Interviewer: Which protein is the target, and what does its sequence look like?

Designer: It is an SRPBCC domain-containing protein from Roseobacteraceae, and the chain shown may be one domain of it.
Target sequence: MTKPDFAMKIYIRCTQDALWDALSDPDSMAAYHFMCNSVQGEAVEGGTLTWLLPDGNPLLTQRPTSVVPKTRIEATFEPHFFGPDAPASRMAFLIEPQGDMCKLTIEHYDLAKGQDGVAEGWARMASSLKSWLETGTAMKSSM

Interviewer: And the binder that everything starts from?

Designer: It is a nanobody, a single antibody domain that reaches its target through three loops, CDR1 to CDR3. Residue numbers simply count along each chain, not by an antibody scheme.
Starting binder sequence: EVQLVESGGGVVQPGGSLRLSCVASRIISIYSRMAWYRQTPGNQRDWLATIVSGILTGYADSVKGRFTVSRDNAKNTVYLQMNSLRPEDTALYYCRDDDKGYWGQGTLVTVSS

Here is the predicted structure of the unmutated complex.
């Protein structure tokens, strides 16, 4: 059993179905991500998700390795911003409904040297996701 | 095509600081992956740091905590602030647009006692 290199938990006032759709639907992902405006592919085991920046360049590739509907997604994390030979890492989303809210846990594993910048990315993604689900307005980066 | 020009290199004593600049000849997208590399004679270029949009950064373990990459979009400039310099940081430092594959010509940093 490996311990994550990074973990965070947030609480979002939304249904489990709404959070699941946000974390598994490429159009939703593009709507709330703080930098990317397009996501291609499918959030299914063996599939590929490619997150694209507004200029069309890829930011991130994920390859889901385990998908438990409504509850959990595990995927590889293959960033395009840690240098030419950066090894892939792994991440997980875990959804736990709690009354009128959902607890979202984000875990990150196998971070290579110099990849600790993922923490800022997760914080900004999570903030935008929460804002989008609760208010309909994403928190897009302006810089 | 975009040309990248590094500057700010020089000779400094161990423990000193330098700030390198990389100026682009044309406006580059704030989403471009801009990076710094360095090279010593007889070796491959080593990745040091990357910045996307001024927000997402990554650093090689050898420079983390001592070097900081930043970006001034109004000036089309990427910076590398180098602190606590060591003799092993002596190298030719390059700026690169990792999306397009464009390299600068390099600026020499010498750290000598």
């Amino acid at each position: 059993m490996t311990k994550p290199d990074f973990a965070m938990k947030i609480y979002i006032r939304c249904t489990q179905d709404a959070l699941w759709d946000a974390l598994s639907d490429p159009d939703s992902m593009a709507a709330y991500h703080f930098m990317c405006n397009s996501v291609q592919g499918e959030a299914v085991e063996g599939g590929t998700l490619t997150w694209l920046l507004p200029d069309g360049n890829p930011l991130l590739t994920q390859r889901p390795t385990s998908v438990v509907p409504k509850t959990r997604i595990e995927a590889t994390f293959e960033p395009h911003f840690f240098g030419p030979d950066a090894p892939a890492s792994r991440m997980a989303f875990l959804i736990e409904p709690q009354g009128d809210m959902c607890k979202l846990t984000i875990e990150h594993y196998d971070l290579a040297k110099g990849q600790d910048g993922v923490a800022e990315g997760w914080a900004r993604m999570a903030s935008s996701l929460k804002s989008w689900l609760e208010t309909g307005t994403a928190m897009k980066s302006s810089m | 095509e975009v040309q990248l020009v590094e500057s700010g290199g020089g000779v400094v004593q161990p423990g000193g600081s330098l700030r390198l600049s990389c100026v682009a000849s044309r406006i580059i997208s704030i989403y471009s992956r801009m990076a710094w590399y360095r090279q010593t004679p007889g070796n491959q270029r080593d990745w040091l740091a990357t910045i996307v949009s001024g927000i997402l950064t990554g650093y090689a373990d050898s420079v983390k905590g001592r070097f900081t990459v930043s970006r001034d979009n109004a000036k089309n400039t990427v910076y590398l602030q180098m602190n606590s310099l060591r003799p092993e940081d002596t190298a030719l430092y390059y700026c690169r647009d990792d999306d397009k594959g464009y390299w600068g010509q390099g600026t020499l940093v010498t750290v000598s006692s």

Interviewer: How does that starting design sit on the target?

Designer: CDR2 lies at the centre. The binder's Leu56 packs against target residues Phe34, Met35, Leu59 and Phe81, while Ile55 meets Phe34 and Arg124, and Thr50 and Val52 also reach Phe81. In CDR1, Tyr31 covers the target's Leu53 and Pro54, Ser29 hydrogen-bonds to Asp55, and Arg33 hydrogen-bonds to the backbone of His80. Asp99 in CDR3 hydrogen-bonds to Asn57 but lies near Asp55, another negative charge. At the framework edge, Trp47 packs on Phe82, Gly83 and Pro84, and Lys64 forms a salt bridge with Asp116.

Interviewer: How firm is that picture?

Designer: Structures and binding calls alike are computed by structure prediction; none of it is measured.

Interviewer: The first design changes CDR1 and CDR2 together. Does p.Ile30Pro/p.Leu56Phe strengthen or weaken the complex with the target?

Designer: It strengthens it, by prediction, and becomes the template. Pro30 keeps Ile30's contact with the target's Met143, and Phe56 keeps all four of Leu56's partners. Nearby, Tyr31 gains Asp55 and Met143, and Asp99 is no longer listed close to Asp55. An aromatic ring plausibly suits the greasy surface around Phe34 and Phe81, but the two changes came together, so neither can claim the gain.

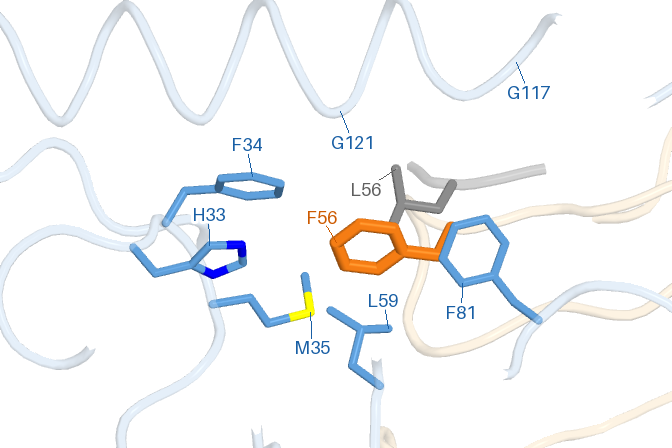
Close-up of p.Leu56Phe, with the old side chain in gray, the new one in orange and target residues, including Phe34, Met35, Leu59 and Phe81, in blue. In every panel, a dashed line is a polar contact in that particular model; only those that persist from model to model count as bonds in the text.

Interviewer: Could you say whether p.Phe56Leu/p.Gly58Val, both in CDR2, is a favourable change for binding the target?

Designer: No, it is predicted to be unfavourable, and the template stays. Phe56 sits in that greasy patch, and Gly58 lightly touches the target's Phe81 and Phe82. The model doesn't place the new complex with any assurance, so the replacement contacts can't be read. Valine's extra bulk beside two phenylalanines may be a problem, though this design alone can't separate the two changes.

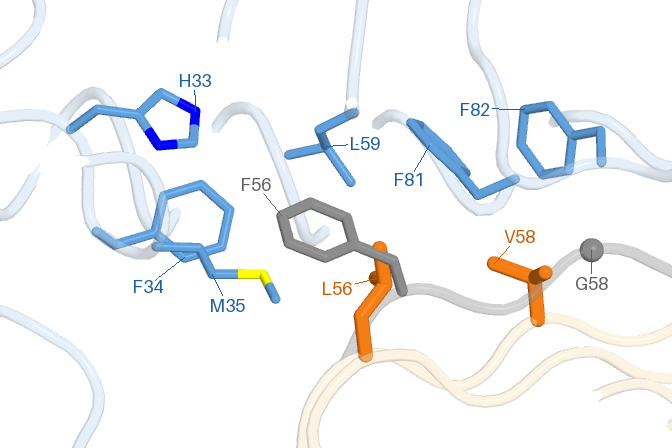
Close-up of p.Phe56Leu/p.Gly58Val beside target residues Phe34, Met35, Leu59, Phe81 and Phe82.

Interviewer: Rate p.Thr50Phe/p.Asp99Gln, one change in CDR2 and one in CDR3, as positive, negative or null for affinity.

Designer: Negative, most likely, so the template is kept. Thr50 packs on the target's Phe81, and Asp99 hydrogen-bonds to Asn57. Neither contact can be confirmed in the variant, whose docking is uncertain. Phenylalanine is much larger than threonine and may crowd Phe81, but the glutamine could also contribute.

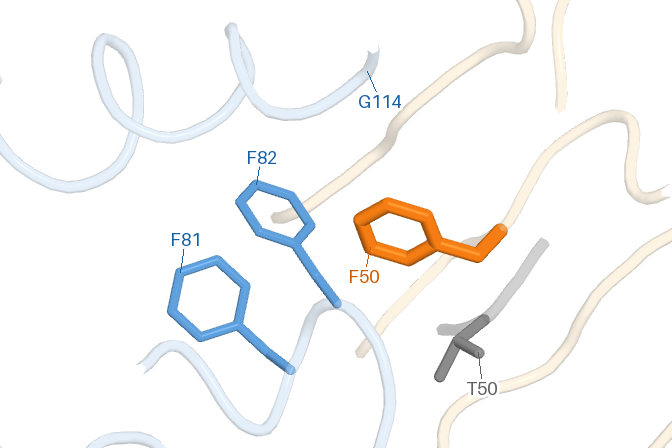
Close-up of p.Thr50Phe near target residues Phe81, Phe82 and Gly114.

Interviewer: Real talk, is p.Gly58Leu in CDR2 bad news for binding?

Designer: Yes, binding is predicted to suffer badly, and the template is unchanged. Gly58 has no side chain and only grazes the target's Phe81 and Phe82. With leucine there, the prediction no longer settles on a reliable arrangement. This is a single change, so the loss belongs to position 58, and the likely reason is side-chain bulk where there is little room.

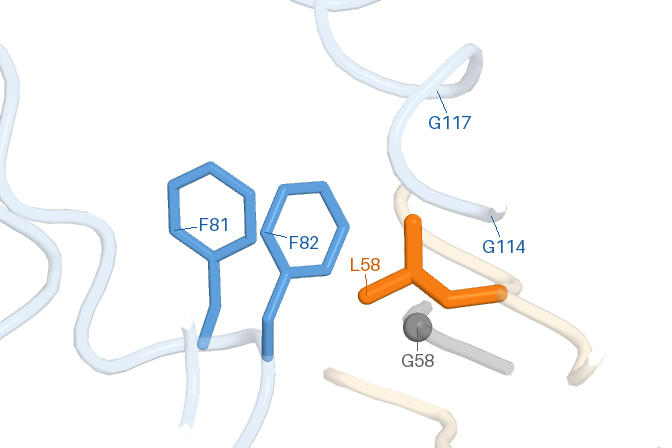
Close-up of p.Gly58Leu facing target residues Phe81, Phe82 and Gly114.

Interviewer: Can p.Tyr31Pro, in CDR1, be regarded as beneficial for engagement of the target?

Designer: No, the prediction has it as detrimental, and the template carries on without it. Tyr31 covers a broad stretch of the target: Met35, Leu53, Pro54, Asp55 and Met143. No trustworthy set of contacts replaces that. Proline is smaller and lacks the aromatic ring, so it probably can't cover the same surface.

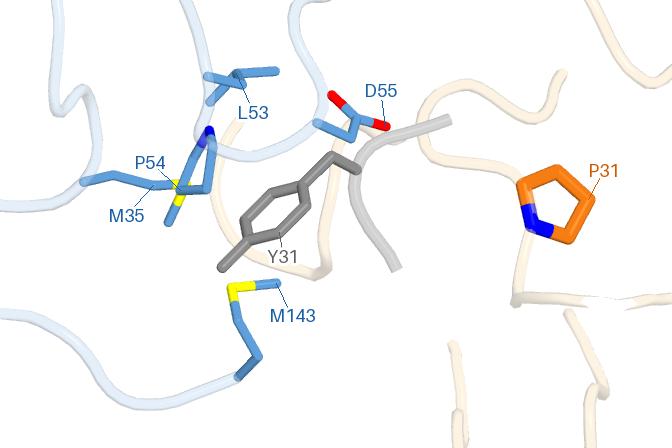
Close-up of p.Tyr31Pro, laid onto the earlier design's pose, with target residues Met35, Leu53, Pro54, Asp55 and Met143.

Interviewer: Assess whether p.Val52Ala/p.Ile55Leu, both in CDR2, damages binding to the target.

Designer: It does; binding is expected to suffer, and the template remains. Val52 makes light contact with the target's Leu53, Leu59 and Phe81, while Ile55 packs on Met35 and Arg124. The variant's pose is too uncertain to show what survives. Alanine offers less greasy surface than valine, which may matter, but the share due to leucine at 55 is unknown.

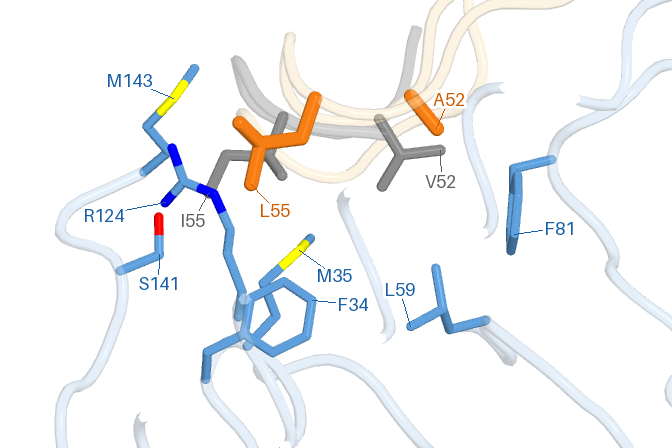
Close-up of p.Val52Ala/p.Ile55Leu with target residues Met35, Leu59, Phe81 and Arg124.

Interviewer: Does p.Phe56Leu/p.Asp99Asn, in CDR2 and CDR3, strengthen or weaken the complex?

Designer: It does neither, according to the prediction, and the template is not replaced. Leu56 holds the same four target residues as Phe56, and Asn99 keeps the hydrogen bond to Asn57. Tyr31 and Ile55 each lose contact with Met35, without a visible penalty overall. Leucine and phenylalanine are both large and greasy, which may be what position 56 needs. It also makes Val58 the likelier culprit in the earlier pairing with Leu56.

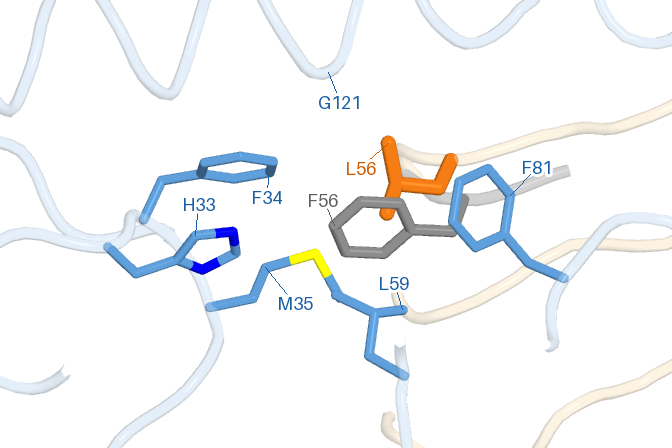
Close-up of p.Phe56Leu among target residues Phe34, Met35, Leu59 and Phe81.

Interviewer: Is p.Phe56Ser, at that same CDR2 position, a favourable change for binding the target?

Designer: No, unfavourable, as the model sees it, and the template keeps Phe56. The four contacts, to Phe34, Met35, Leu59 and Phe81 of the target, have no dependable replacement. Serine is small and polar, so it probably leaves that greasy patch poorly covered.

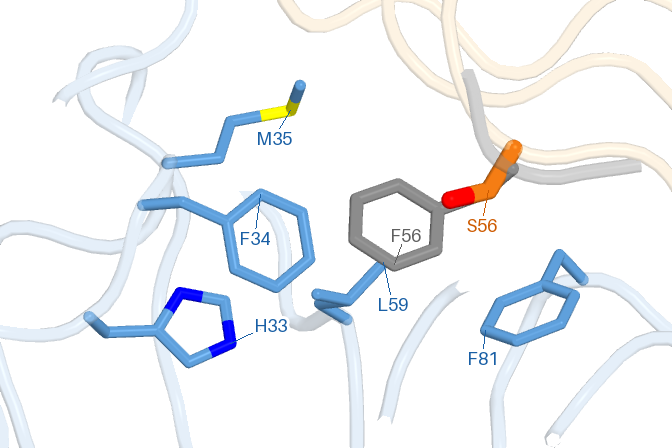
Close-up of p.Phe56Ser, laid onto the earlier design's pose, with target residues Phe34, Met35, Leu59 and Phe81.

Interviewer: Rate p.Thr50Phe, now without a CDR3 change, as positive, negative or null for affinity.

Designer: Negative, most likely; the template retains Thr50. That residue's packing on the target's Phe81 gives way to an arrangement the model can't define. The phenylalanine is harmful by itself here, which fits the idea that its size is poorly tolerated. The earlier loss therefore needs no contribution from Gln99, though one isn't excluded.

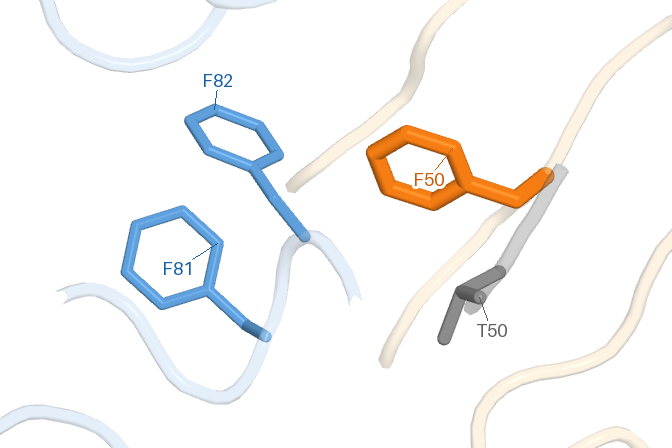
Close-up of p.Thr50Phe with target residues Phe81 and Phe82.

Interviewer: Real talk, is p.Gly54Met in CDR2 bad news for binding?

Designer: No, good news: predicted binding rises, and the design becomes the template. Gly54 has no lasting contact with the target, whereas Met54 lightly touches Met143. Greasy side chains tend to associate, so that may help, though such a slender contact hardly accounts for the whole gain.

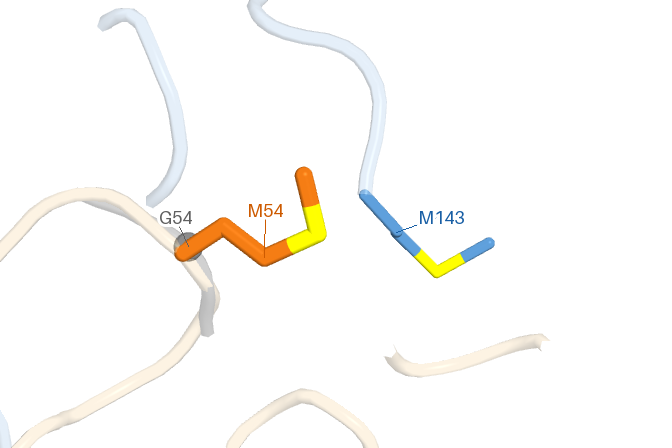
Close-up of p.Gly54Met reaching towards the target's Met143.

Interviewer: Can p.Gly58Pro, in CDR2, be regarded as beneficial for engagement of the target?

Designer: No, it is detrimental by a wide margin in the prediction, and the template still has Gly58. The glycine lies lightly against the target's Phe81, Phe82 and Gly114, and the proline variant yields no reliable pose. Like valine and leucine, proline is bulkier than glycine, so lack of space remains the simplest inference.

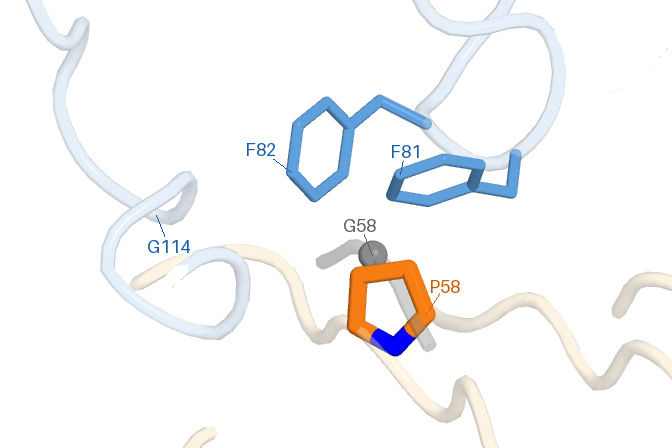
Close-up of p.Gly58Pro with target residues Phe81, Phe82 and Gly114.

Interviewer: Assess whether p.Pro30Ile/p.Tyr31Met, side by side in CDR1, damages binding to the target.

Designer: It does; binding is predicted to suffer heavily, and the template is retained. Pro30 has no steady contact at this stage, but Tyr31 still spans the target's Met35, Leu53, Pro54, Asp55 and Met143. The variant's own contacts are unresolved. Methionine, like the proline tried before it, lacks tyrosine's aromatic ring, a plausible cause, although the return to isoleucine at 30 may share the blame.

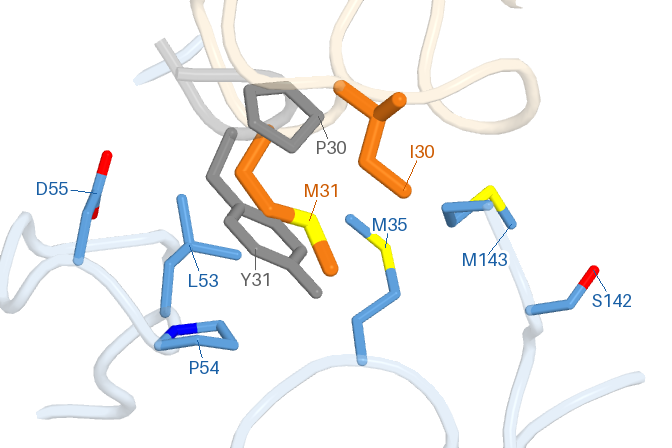
Close-up of p.Pro30Ile/p.Tyr31Met near target residues Met35, Leu53, Pro54, Asp55 and Met143.

Interviewer: Does p.Val52Tyr/p.Asp99Trp, in CDR2 and CDR3, strengthen or weaken the complex?

Designer: It weakens it greatly in the prediction, leaving the template as it was. Val52 sits lightly against the target's Leu53, Leu59 and Phe81, and Asp99 hydrogen-bonds to Asn57. Both residues become far bulkier aromatics, and the modelled complex loses its definition. Crowding is a reasonable guess, but at which position can't be told.

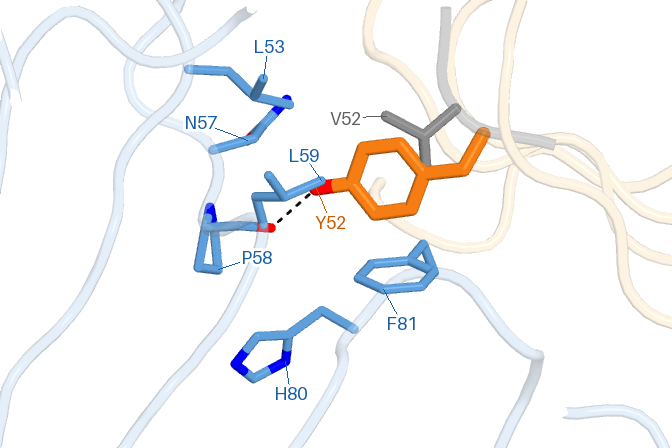
Close-up of p.Val52Tyr with target residues Leu53, Leu59, His80 and Phe81.

Interviewer: Is p.Thr57Ile/p.Asp99Asn, again spanning CDR2 and CDR3, a favourable change for binding the target?

Designer: Yes, favourable, and by a large predicted margin; it becomes the template. Ile57 touches the target's Phe81 and Phe82 as lightly as Thr57 did. Asn99 keeps the hydrogen bond to Asn57 and now packs on it too. Isoleucine is greasier than threonine, which may suit the two phenylalanines, and asparagine sheds a negative charge in the region of Asp55. The gain still belongs to the pair, and these small contact differences don't fully explain its size.

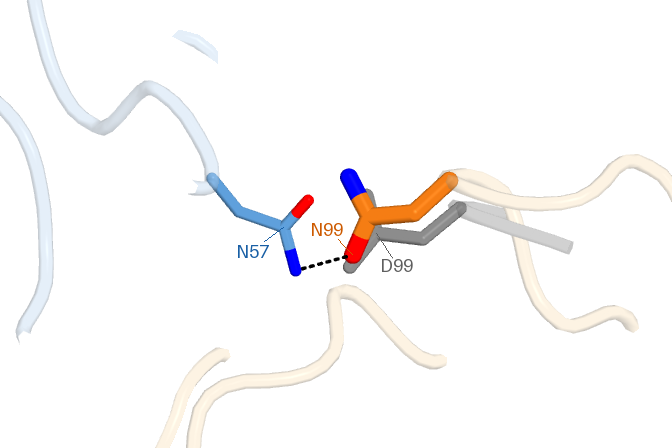
Close-up of p.Asp99Asn beside the target's Asn57.

Interviewer: Rate p.Arg33Ser/p.Val52Ile, in CDR1 and CDR2, as positive, negative or null for affinity.

Designer: Positive, most likely, and it takes over as the template. Arg33 packs on the target's His80, and Ser33 only grazes it. Meanwhile Ile52 packs firmly on Leu59, His80 and Phe81, where Val52 made light contact. The slightly larger greasy side chain may offset what the arginine gave up, though the pair isn't separated.

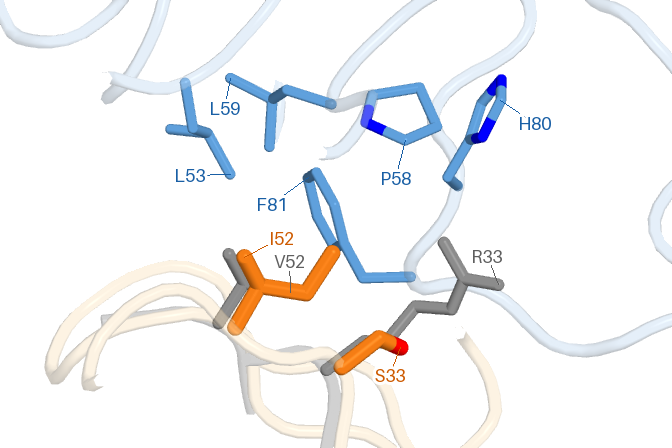
Close-up of p.Arg33Ser/p.Val52Ile with target residues Leu59, His80 and Phe81.

Interviewer: Which design stands as the best overall?

Designer: That last one, predicted to bind far better than the starting design, with a confidently modelled interface. It carries Pro30, Ser33, Ile52, Met54, Phe56, Ile57 and Asn99.
Final binder sequence: EVQLVESGGGVVQPGGSLRLSCVASRIISPYSSMAWYRQTPGNQRDWLATIISMIFIGYADSVKGRFTVSRDNAKNTVYLQMNSLRPEDTALYYCRDDNKGYWGQGTLVTVSS

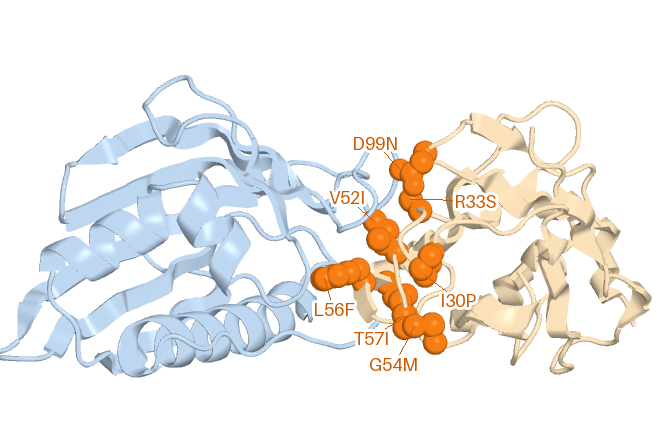
The whole final complex, with the target in pale blue, the binder in pale orange and the side chains that differ from the start shown as orange spheres.

Interviewer: So what does this target want from a binder?

Designer: The predictions favor a greasy CDR2 set against the target's Phe34, Met35, Leu59 and Phe81. Position 56 wants a large greasy side chain: phenylalanine serves, leucine appears comparable, and serine does not. Position 52 seems to want a mid-sized one, with isoleucine in the best design and alanine and tyrosine in losing ones, although every test there came with a second change. Methionine at 54 helps by itself and ends up packing on Met143.

Interviewer: And outside that patch?

Designer: Keep Tyr31, whose broad contact neither proline nor methionine matched, the latter tested only alongside another change. At 99, a small polar side chain that hydrogen-bonds to the target's Asn57 looks suitable; asparagine is in the best design, but its separate effect is unknown. Ser29's hydrogen bond to Asp55, Trp47's packing on Phe82, Gly83 and Pro84, and Lys64's salt bridge with Asp116 persist from start to finish, though none was tested by a change.

Interviewer: What should a designer avoid?

Designer: Bulk where the binder runs close to Phe81 and Phe82. Glycine at 58 is the clearest case: leucine and proline are each predicted to be very harmful alone, and valine appears in a losing pair. Phenylalanine at 50 is also unfavourable by itself, so the smaller threonine is the safer choice there.